# Nanobody mutations against a Cytophagaceae YbaB/EbfC protein

The target is a YbaB/EbfC family DNA-binding protein from Cytophagaceae.

Target sequence: MQTQTIEGIKSQLENFRSNLIEEFQDANQRVKLKINGHFKIIELKVPDDLRTEEIERIVPELFTKAIESIGNRIRQKLEEMQTVPN

Starting nanobody (VHH), numbered sequentially along the chain: QVQLQESGGGLVQPGGSLRLSCAASGLTNGFYPMGWFRQAPGKEREFVAMILLGLDAKDYADSVKGRFTISRDNGKNTVYLQMDSLKPEDTAVYYCAADDFLLSVLLGREPSYSWGQGTQVTVSS

Co-folded model of the target and the binder:
């Protein structure tokens, strides 16, 4: 008998978030961002030959992309939990 | 904004039954814990029962396990609390509550409940 509690779902989701690590790059694959399921930046690599205005454009765009992607992954995980075995 | 409308309260004798309903509007996704808290005169509001819409996971306070059953309509954002074997200690105003589970998870926050206006349940001879 599978009994699912709200606290049990919170725990499963917290484990998912804690193990979720994703990597993002700009269009030219020069800037790399690694971020986890708690929206914590783990790694940001910027080549030393980028101009300041390029950095100021690319990094915010990349961070926005990453936030949206991580949020969608969390939503997708919740949607996967809706499947009930017969 | 989430809006909640309770109904179904009333006066009942000990051992009797009541069924509370809560209809929700303004939900922005399919993952809302919805349920009930109650407050007796002079006491703090206490948790009674909760169902997570979308996943149908349920939690109950120990004091109501085996006597109260929470459920919902398929395809509607209406939650029911079936209260059986009622005791005088169950006398309280019952408040429907809802929180955005997905938003709470994304922000790492404690639930921020939207509340109904309350419905009185009185269990007395």
């Amino acid at each position: 008998m599978q009994t699912q509690t709200i606290e049990g779902i919170k725990s499963q989701l917290e484990n998912f978030r804690s193990n979720l690590i994703e990597e993002f790059q700009d269009a030219n694959q020069r800037v790399k961002l690694k971020i986890n399921g708690h929206f914590k930046i783990i790694e940001l690599k910027v080549p030393d030959d980028l101009r300041t205005e390029e950095i100021e454009r690319i990094v915010p765009e990349l961070f926005t992309k990453a936030i949206e992607s991580i949020g969608n992954r969390i939503r997708q995980k919740l949607e996967e939990m809706q499947t009930v075995p017969n | 904004q989430v809006q909640l409308q309770e109904s179904g309260g009333g006066l009942v004798q000990p051992g009797g039954s009541l069924r509370l309903s809560c209809a929700a509007s303004g939900l922005t996704n399919g993952f809302y814990p919805m349920g009930w808290f109650r407050q007796a005169p002079g006491k703090e509001r206490e948790f009674v029962a909760m169902i997570l819409l979308g996943l149908d996971a349920k939690d109950y306070a120990d004091s109501v396990k085996g006597r109260f059953t929470i459920s919902r309509d398929n395809g509607k954002n209406t939650v029911y609390l079936q209260m059986d074997s009622l005791k005088p200690e169950d006398t309280a105003v019952y408040y429907c509550a809802a929180d955005d589970f997905l938003l709470s998870v994304l922000l790492g926050r404690e639930p921020s409940y939207s509340w109904g206006q309350g419905t009185q349940v009185t269990v007395s001879s």

Every structure and outcome here is a prediction model's reading of the interface, and none is a laboratory measurement.

## Trial 1: F101V

F101V, in CDR3, is computed to be unfavorable. The binder's Phe101 lies against target Ile9, Lys10, Leu13 and Leu78, whereas the valine variant has no reliable docked position. Valine is probably too short to bridge these helical residues as the ring does.

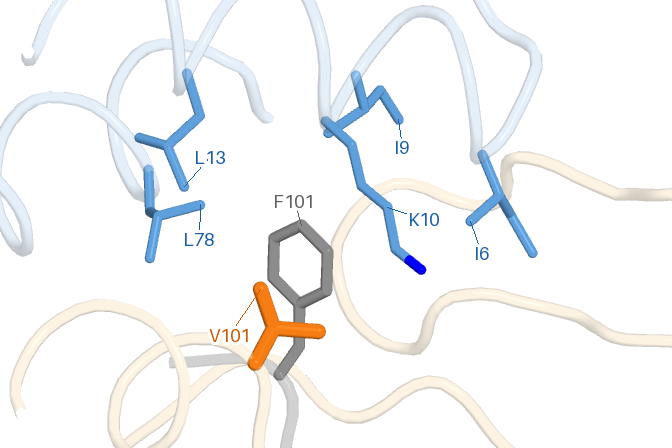
F101V with target Ile6, Ile9, Lys10, Leu13 and Leu78; close-ups show the old side chain in gray, the new in orange and target residues in blue. In every panel, a dashed line is a polar contact in that particular model; the description keeps to bonds found in a majority of the models.

## Trial 2: G54Q

G54Q, in CDR2, underperforms the starting design in silico. The backbone of Gly54 hydrogen-bonds to target Gln82, and with glutamine the binder's placement becomes uncertain. Glutamine could in principle make the same backbone bond, so the contacts leave the loss unexplained.

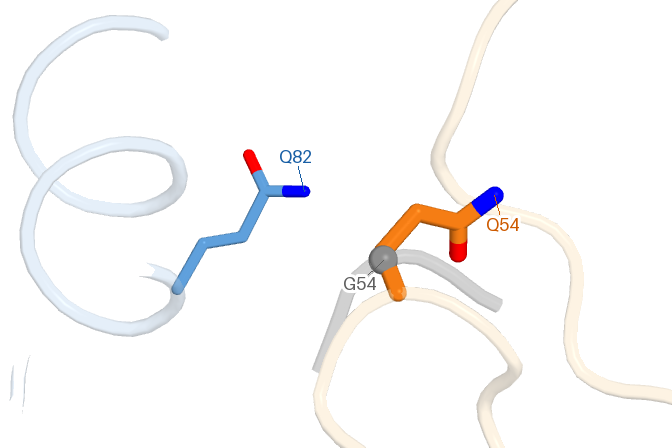
G54Q with target Gln82.

## Trial 3: F31W/V105A/L106I

F31W/V105A/L106I comes out behind in the prediction. In CDR1, Phe31 rests on target Leu78, Glu79 and Gln82. In CDR3, Val105 meets target Leu13 and Arg17, and Leu106 meets target Phe39 and Ile74. The variant cannot be placed with confidence, and the larger ring, the shortened side chain or the shifted branch could each be responsible.

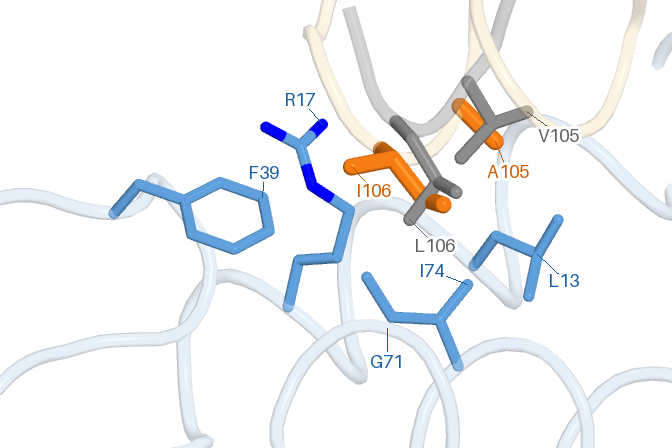
L106I and V105A with target Leu13, Arg17, Phe39, Gly71 and Ile74.

## Trial 4: A57V

A57V, in CDR2, is computed to be about neutral, so the starting design remains the current lead. Valine keeps alanine's contacts with target Gln4, Thr5 and Ile6 and also reaches Ile9. Meanwhile, binder Val105 stops packing against target Arg17, which may offset the gain.

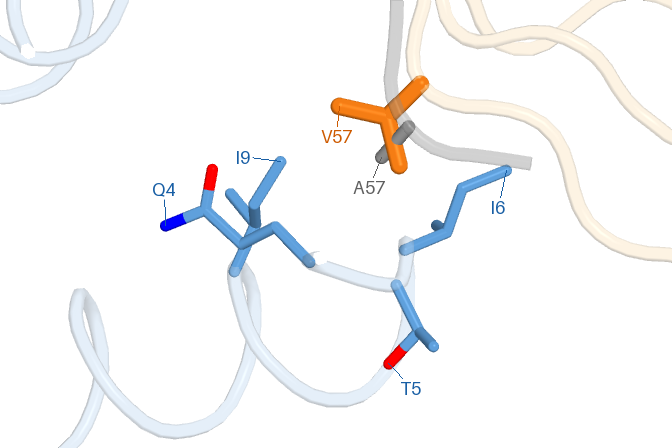
A57V with target Gln4, Thr5, Ile6 and Ile9.

## Trial 5: L52M/A57R/K58L

The CDR2 combination L52M/A57R/K58L underperforms in silico. In the current lead, Leu52 covers target Ile6 and Ile9, Ala57 lies along target Gln4 to Ile6, and Lys58 pairs backbone to backbone with target Gln4. No dependable complex emerges afterward. A long, charged arginine may fit poorly in alanine's place, though its effect is not isolated.

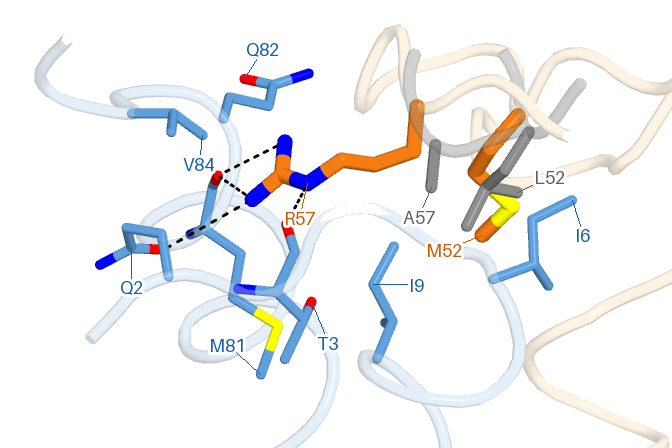
A57R and L52M with target residues including Ile6, Ile9, Met81 and Gln82.

## Trial 6: G54S/F101M

G54S/F101M is computed to be unfavorable. It alters both the glycine bonded to target Gln82 and the ring between target Ile9 and Leu78, leaving the docking uncertain. Methionine, like valine, is hydrophobic but may be a poor substitute for a flat ring. The serine could also contribute.

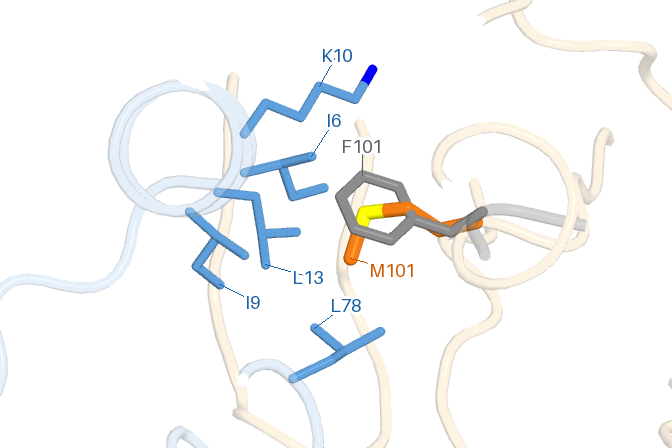
F101M with target Ile6, Ile9, Lys10, Leu13 and Leu78.

## Trial 7: D59W/L106F

With D59W/L106F, the design comes out behind in the prediction. Asp59 in CDR2 hydrogen-bonds to the backbone of target Ile6, while Leu106 sits against target Phe39 and Ile74. The variant finds no convincing position. Tryptophan cannot accept a hydrogen bond as aspartate does, and either new ring may crowd the interface.

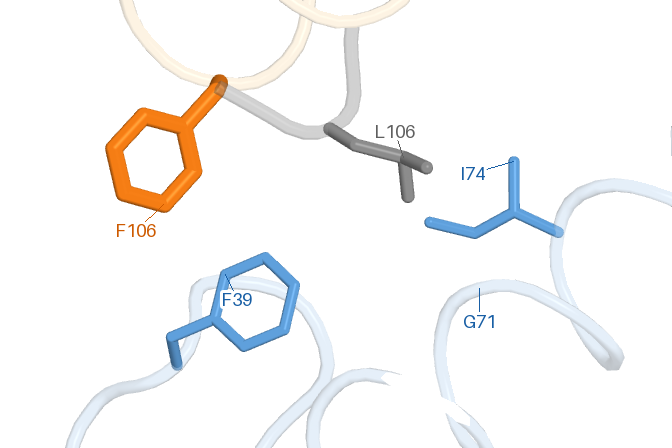
L106F with target Phe39, Gly71 and Ile74.

## Trial 8: L55V/L106N

L55V/L106N outperforms the starting design in silico and becomes the current lead. In CDR2, Val55 keeps leucine's contacts with target Ile9 and Met81, trades Gln82 for Leu78, and adds a backbone hydrogen bond to Thr83. Asn106 retains target Phe39 but loses Ile74, and binder Phe101 loses target Leu13. The shorter valine may seat CDR2 well enough to outweigh those losses, but this trial cannot separate the mutations.

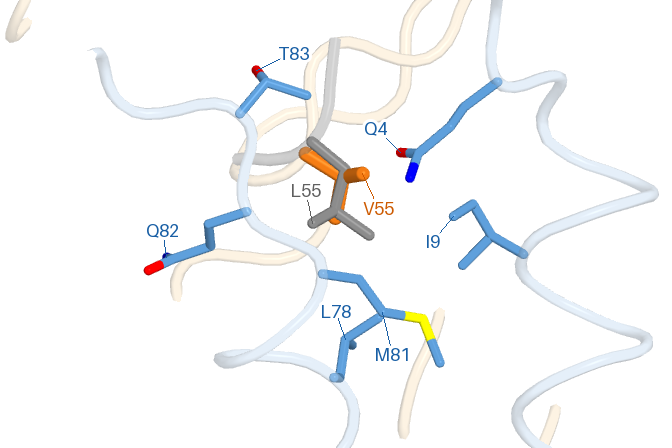
L55V with target Gln4, Ile9, Leu78, Met81, Gln82 and Thr83.

## Trial 9: I51V/D56G

I51V/D56G, in CDR2, is computed to be favorable, and both mutations carry forward. Before and after, position 51 only grazes target Ile6 and position 56 only grazes target Thr83, so the contacts do not explain the gain. Glycine might give the loop useful freedom beside Val55.

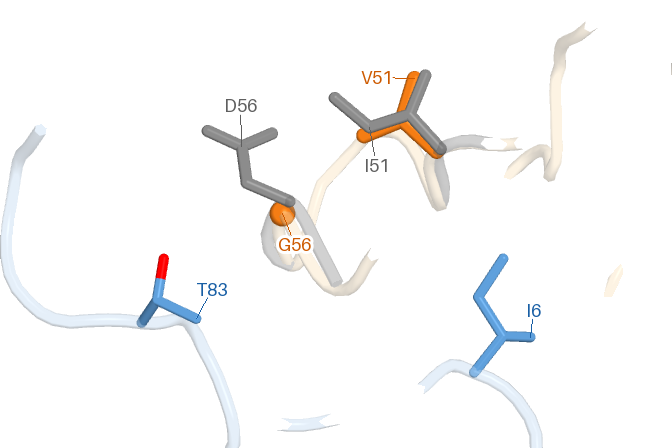
I51V and D56G with target Ile6 and Thr83.

## Trial 10: L52Q/V55A

L52Q/V55A comes out far behind the current lead in the prediction. Leu52 and Val55 together cover target Ile6, Ile9 and Leu78, and without them the binder has no trustworthy placement. Making one polar and shrinking the other probably leaves this hydrophobic surface poorly covered.

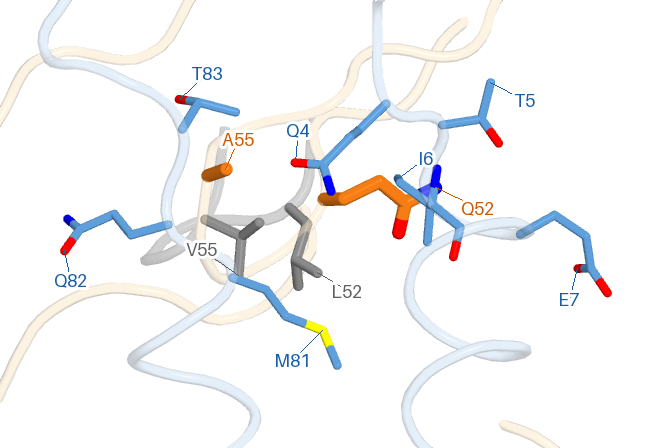
V55A and L52Q, laid onto the earlier design's pose, with target Gln4 to Glu7 and Met81 to Thr83.

## Trial 11: P33V

P33V, in CDR1, comes out ahead in the prediction and joins the current lead. Proline hardly reaches target Ile6, whereas valine packs against it, alongside binder Met50 and Leu52. The gain belongs to this mutation alone and plausibly reflects fuller burial of that isoleucine.

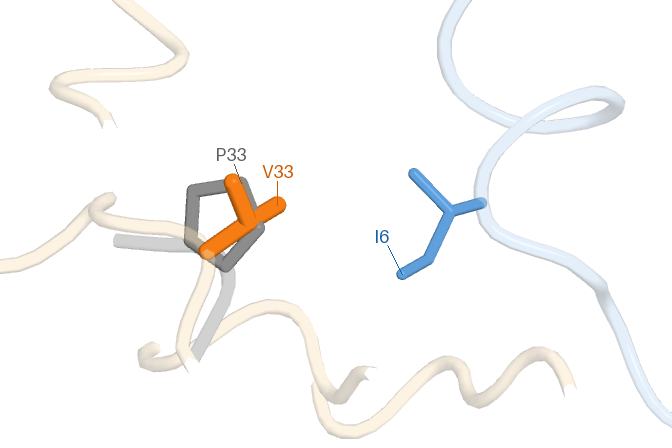
P33V with target Ile6.

## Trial 12: G30E/G54Y/G108D

G30E/G54Y/G108D outperforms the current lead in silico, and all three mutations are kept. Gly54 by now only brushes target Gln82, while Tyr54 lies against Glu79 and Gln82 and makes a backbone hydrogen bond to the latter. In CDR3, Gly108 has no lasting contact, but Asp108 forms a salt bridge with target Arg17 and a hydrogen bond with His38, despite the like charge of nearby Glu14. Position 30 in CDR1 has no stable contact either way. The gain probably comes from Tyr54, Asp108 or both.

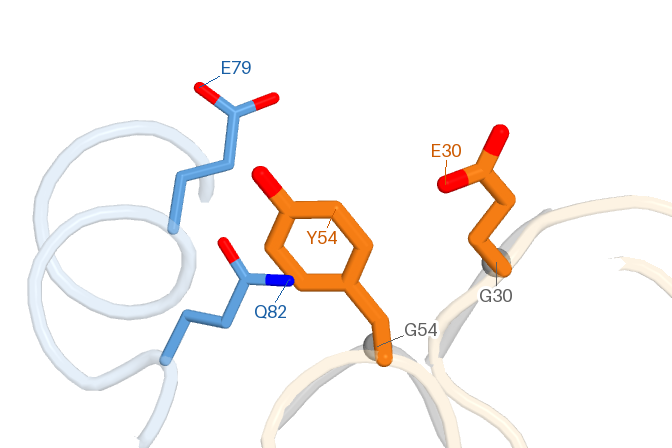
G54Y and G30E with target Glu79 and Gln82.

## Trial 13: K58R/D59F/L102Y

K58R/D59F/L102Y is computed to be strongly unfavorable. Lys58 bonds to the target backbone at Gln4, Asp59 does so at Ile6 and Glu7, and Leu102 in CDR3 rests on target Arg75 and Leu78. The variant does not dock reliably. Aspartate suits the exposed backbone amides at the start of a helix, so its loss is a plausible cause, as is the bulkier tyrosine.

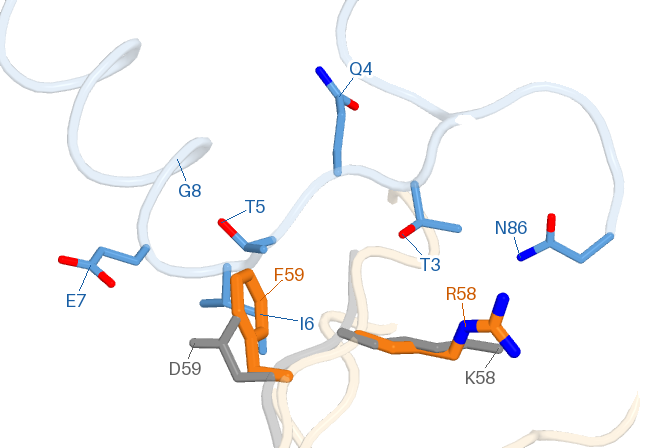
D59F and K58R, laid onto the earlier design's pose, with target Thr3 to Gly8 and Asn86.

## Trial 14: Y54G/V55L

Y54G/V55L, which restores two starting residues, underperforms in silico. Gly54 keeps the backbone bond to target Gln82 but lacks tyrosine's packing. Leu55 regains target Gln82 while losing Leu78 and the bonds to Thr83. Elsewhere, binder Phe31 shifts from target Arg75 to Gln82, and binder Phe101 leaves target Leu78. This supports Tyr54 and Val55 as a pair and suggests that they help position the other loops.

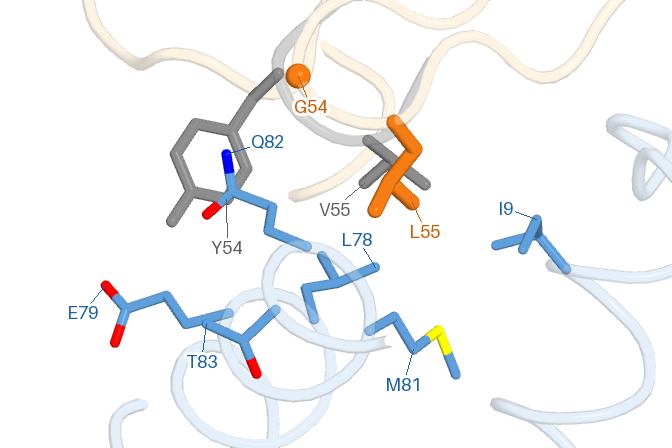
V55L and Y54G with target Ile9, Leu78, Glu79, Met81, Gln82 and Thr83.

## Trial 15: L52K/F101L/L102I

The prediction puts L52K/F101L/L102I far behind. The original side chains together cover target Ile6, Ile9, Lys10, Arg75 and Leu78, while the variant's placement is too uncertain to assign contacts. Lysine's charge is probably costly beside the isoleucines, and the two CDR3 changes may loosen the packing further.

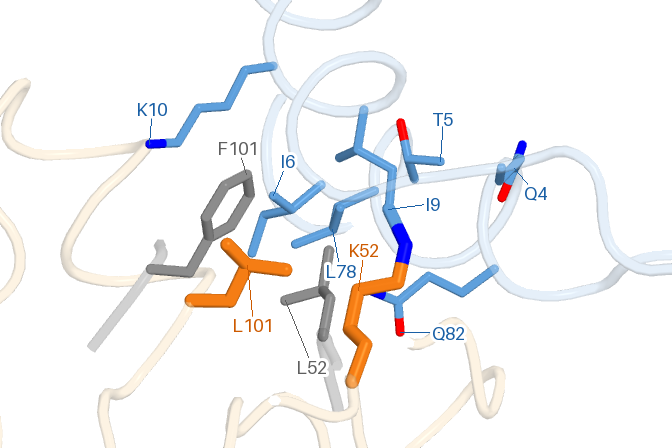
F101L and L52K with target residues including Ile6, Ile9, Lys10 and Leu78.

## Trial 16: L52T/L102I

L52T/L102I underperforms by a wide margin in silico. Thr52 keeps target Ile6 but no longer reaches Ile9, and binder Val33 loses its contact with Ile6. Ile102 touches target Arg75 and Leu78, as leucine does. The contacts point toward the smaller, more polar threonine, although a cost from isoleucine's different shape cannot be excluded.

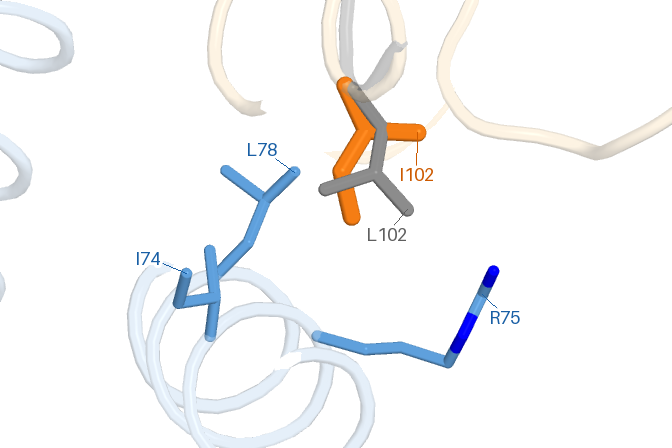
L102I with target Ile74, Arg75 and Leu78.

## Trial 17: Y54Q/L102F/D108N

Y54Q/L102F/D108N is computed to be highly unfavorable. Gln54 still lies against target Gln82 but loses the backbone bond and the contact with Glu79. Asn108 has a hydrogen bond to target Arg17 in place of the salt bridge, and none to His38. Phe102 adds target Ile74 and binder Phe101 adds target Ile6, but this extra hydrophobic contact apparently does not make up for the losses.

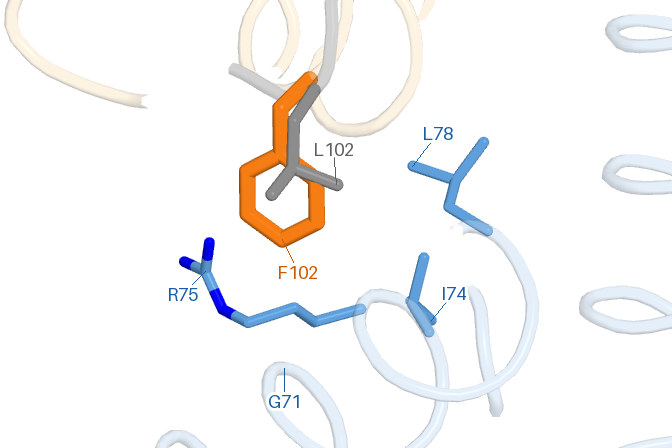
L102F with target Gly71, Ile74, Arg75 and Leu78.

## Trial 18: F31Y/L102Q

F31Y/L102Q comes out well behind in the prediction. Tyr31 stays on target Arg75 and Leu78 and exchanges packing against Glu79 for a hydrogen bond. Gln102 loses target Leu78 and scarcely reaches Arg75. The lost hydrophobic packing at 102 seems the likelier cause, though neither mutation is tested alone.

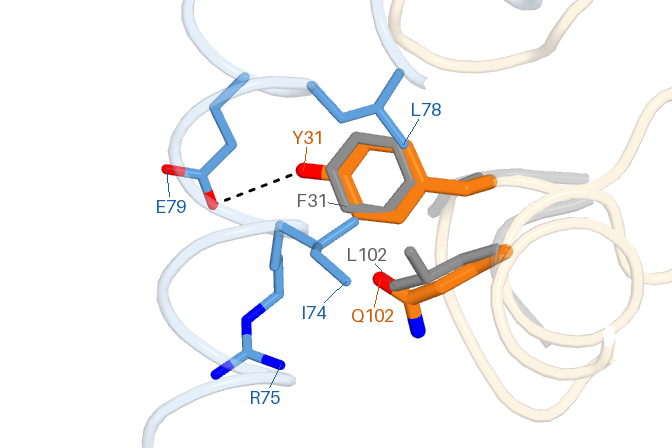
F31Y and L102Q with target Ile74, Arg75, Leu78 and Glu79.

## Final design

The best design is the one from trial 12, which comes out far ahead of the start in the prediction and has a confidently modelled interface. It carries G30E/P33V/I51V/G54Y/L55V/D56G/L106N/G108D.

Final sequence: QVQLQESGGGLVQPGGSLRLSCAASGLTNEFYVMGWFRQAPGKEREFVAMVLLYVGAKDYADSVKGRFTISRDNGKNTVYLQMDSLKPEDTAVYYCAADDFLLSVNLDREPSYSWGQGTQVTVSS

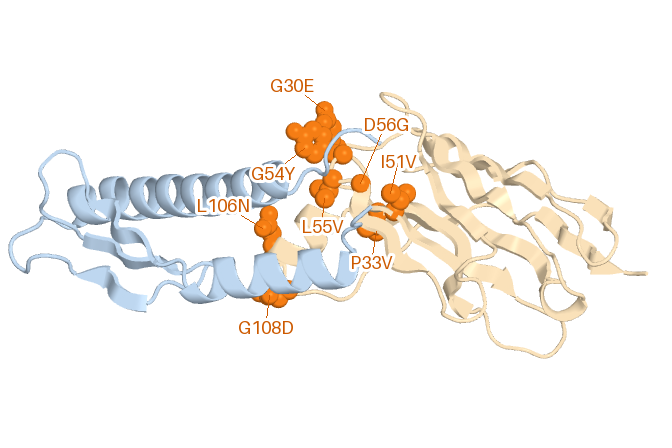
The whole final complex, with the target in pale blue, the binder in pale orange and side chains that differ from the start as orange spheres.

## What this target wants from a binder

The predictions favor close hydrophobic cover of target Ile6, Ile9 and Leu78. On the binder, Val33, Met50 and Leu52 gather around the first, Val55 and the ring of Phe101 bridge the other two, and Phe31 and Leu102 lie on target Arg75 and Leu78.

Around this core, they favor backbone hydrogen bonds from binder Val55 to target Thr83 and from binder Lys58 to target Gln4. They also favor an aspartate at 59 facing the target backbone at Ile6 and Glu7, a tyrosine at 54 over target Glu79 and Gln82, and an aspartate at 108 beside target Arg17 and His38. Binder position 57 accepts alanine or valine, and 106 accepts asparagine alongside Val55.

The predictions disfavor polar or charged residues at binder position 52, nonaromatic residues at 101, aromatic residues at 59, glutamine at 54 and every tested replacement of Leu102. Only F101V, G54Q, A57V and P33V are tested singly, so the other preferences are inferred from contacts and combined mutations.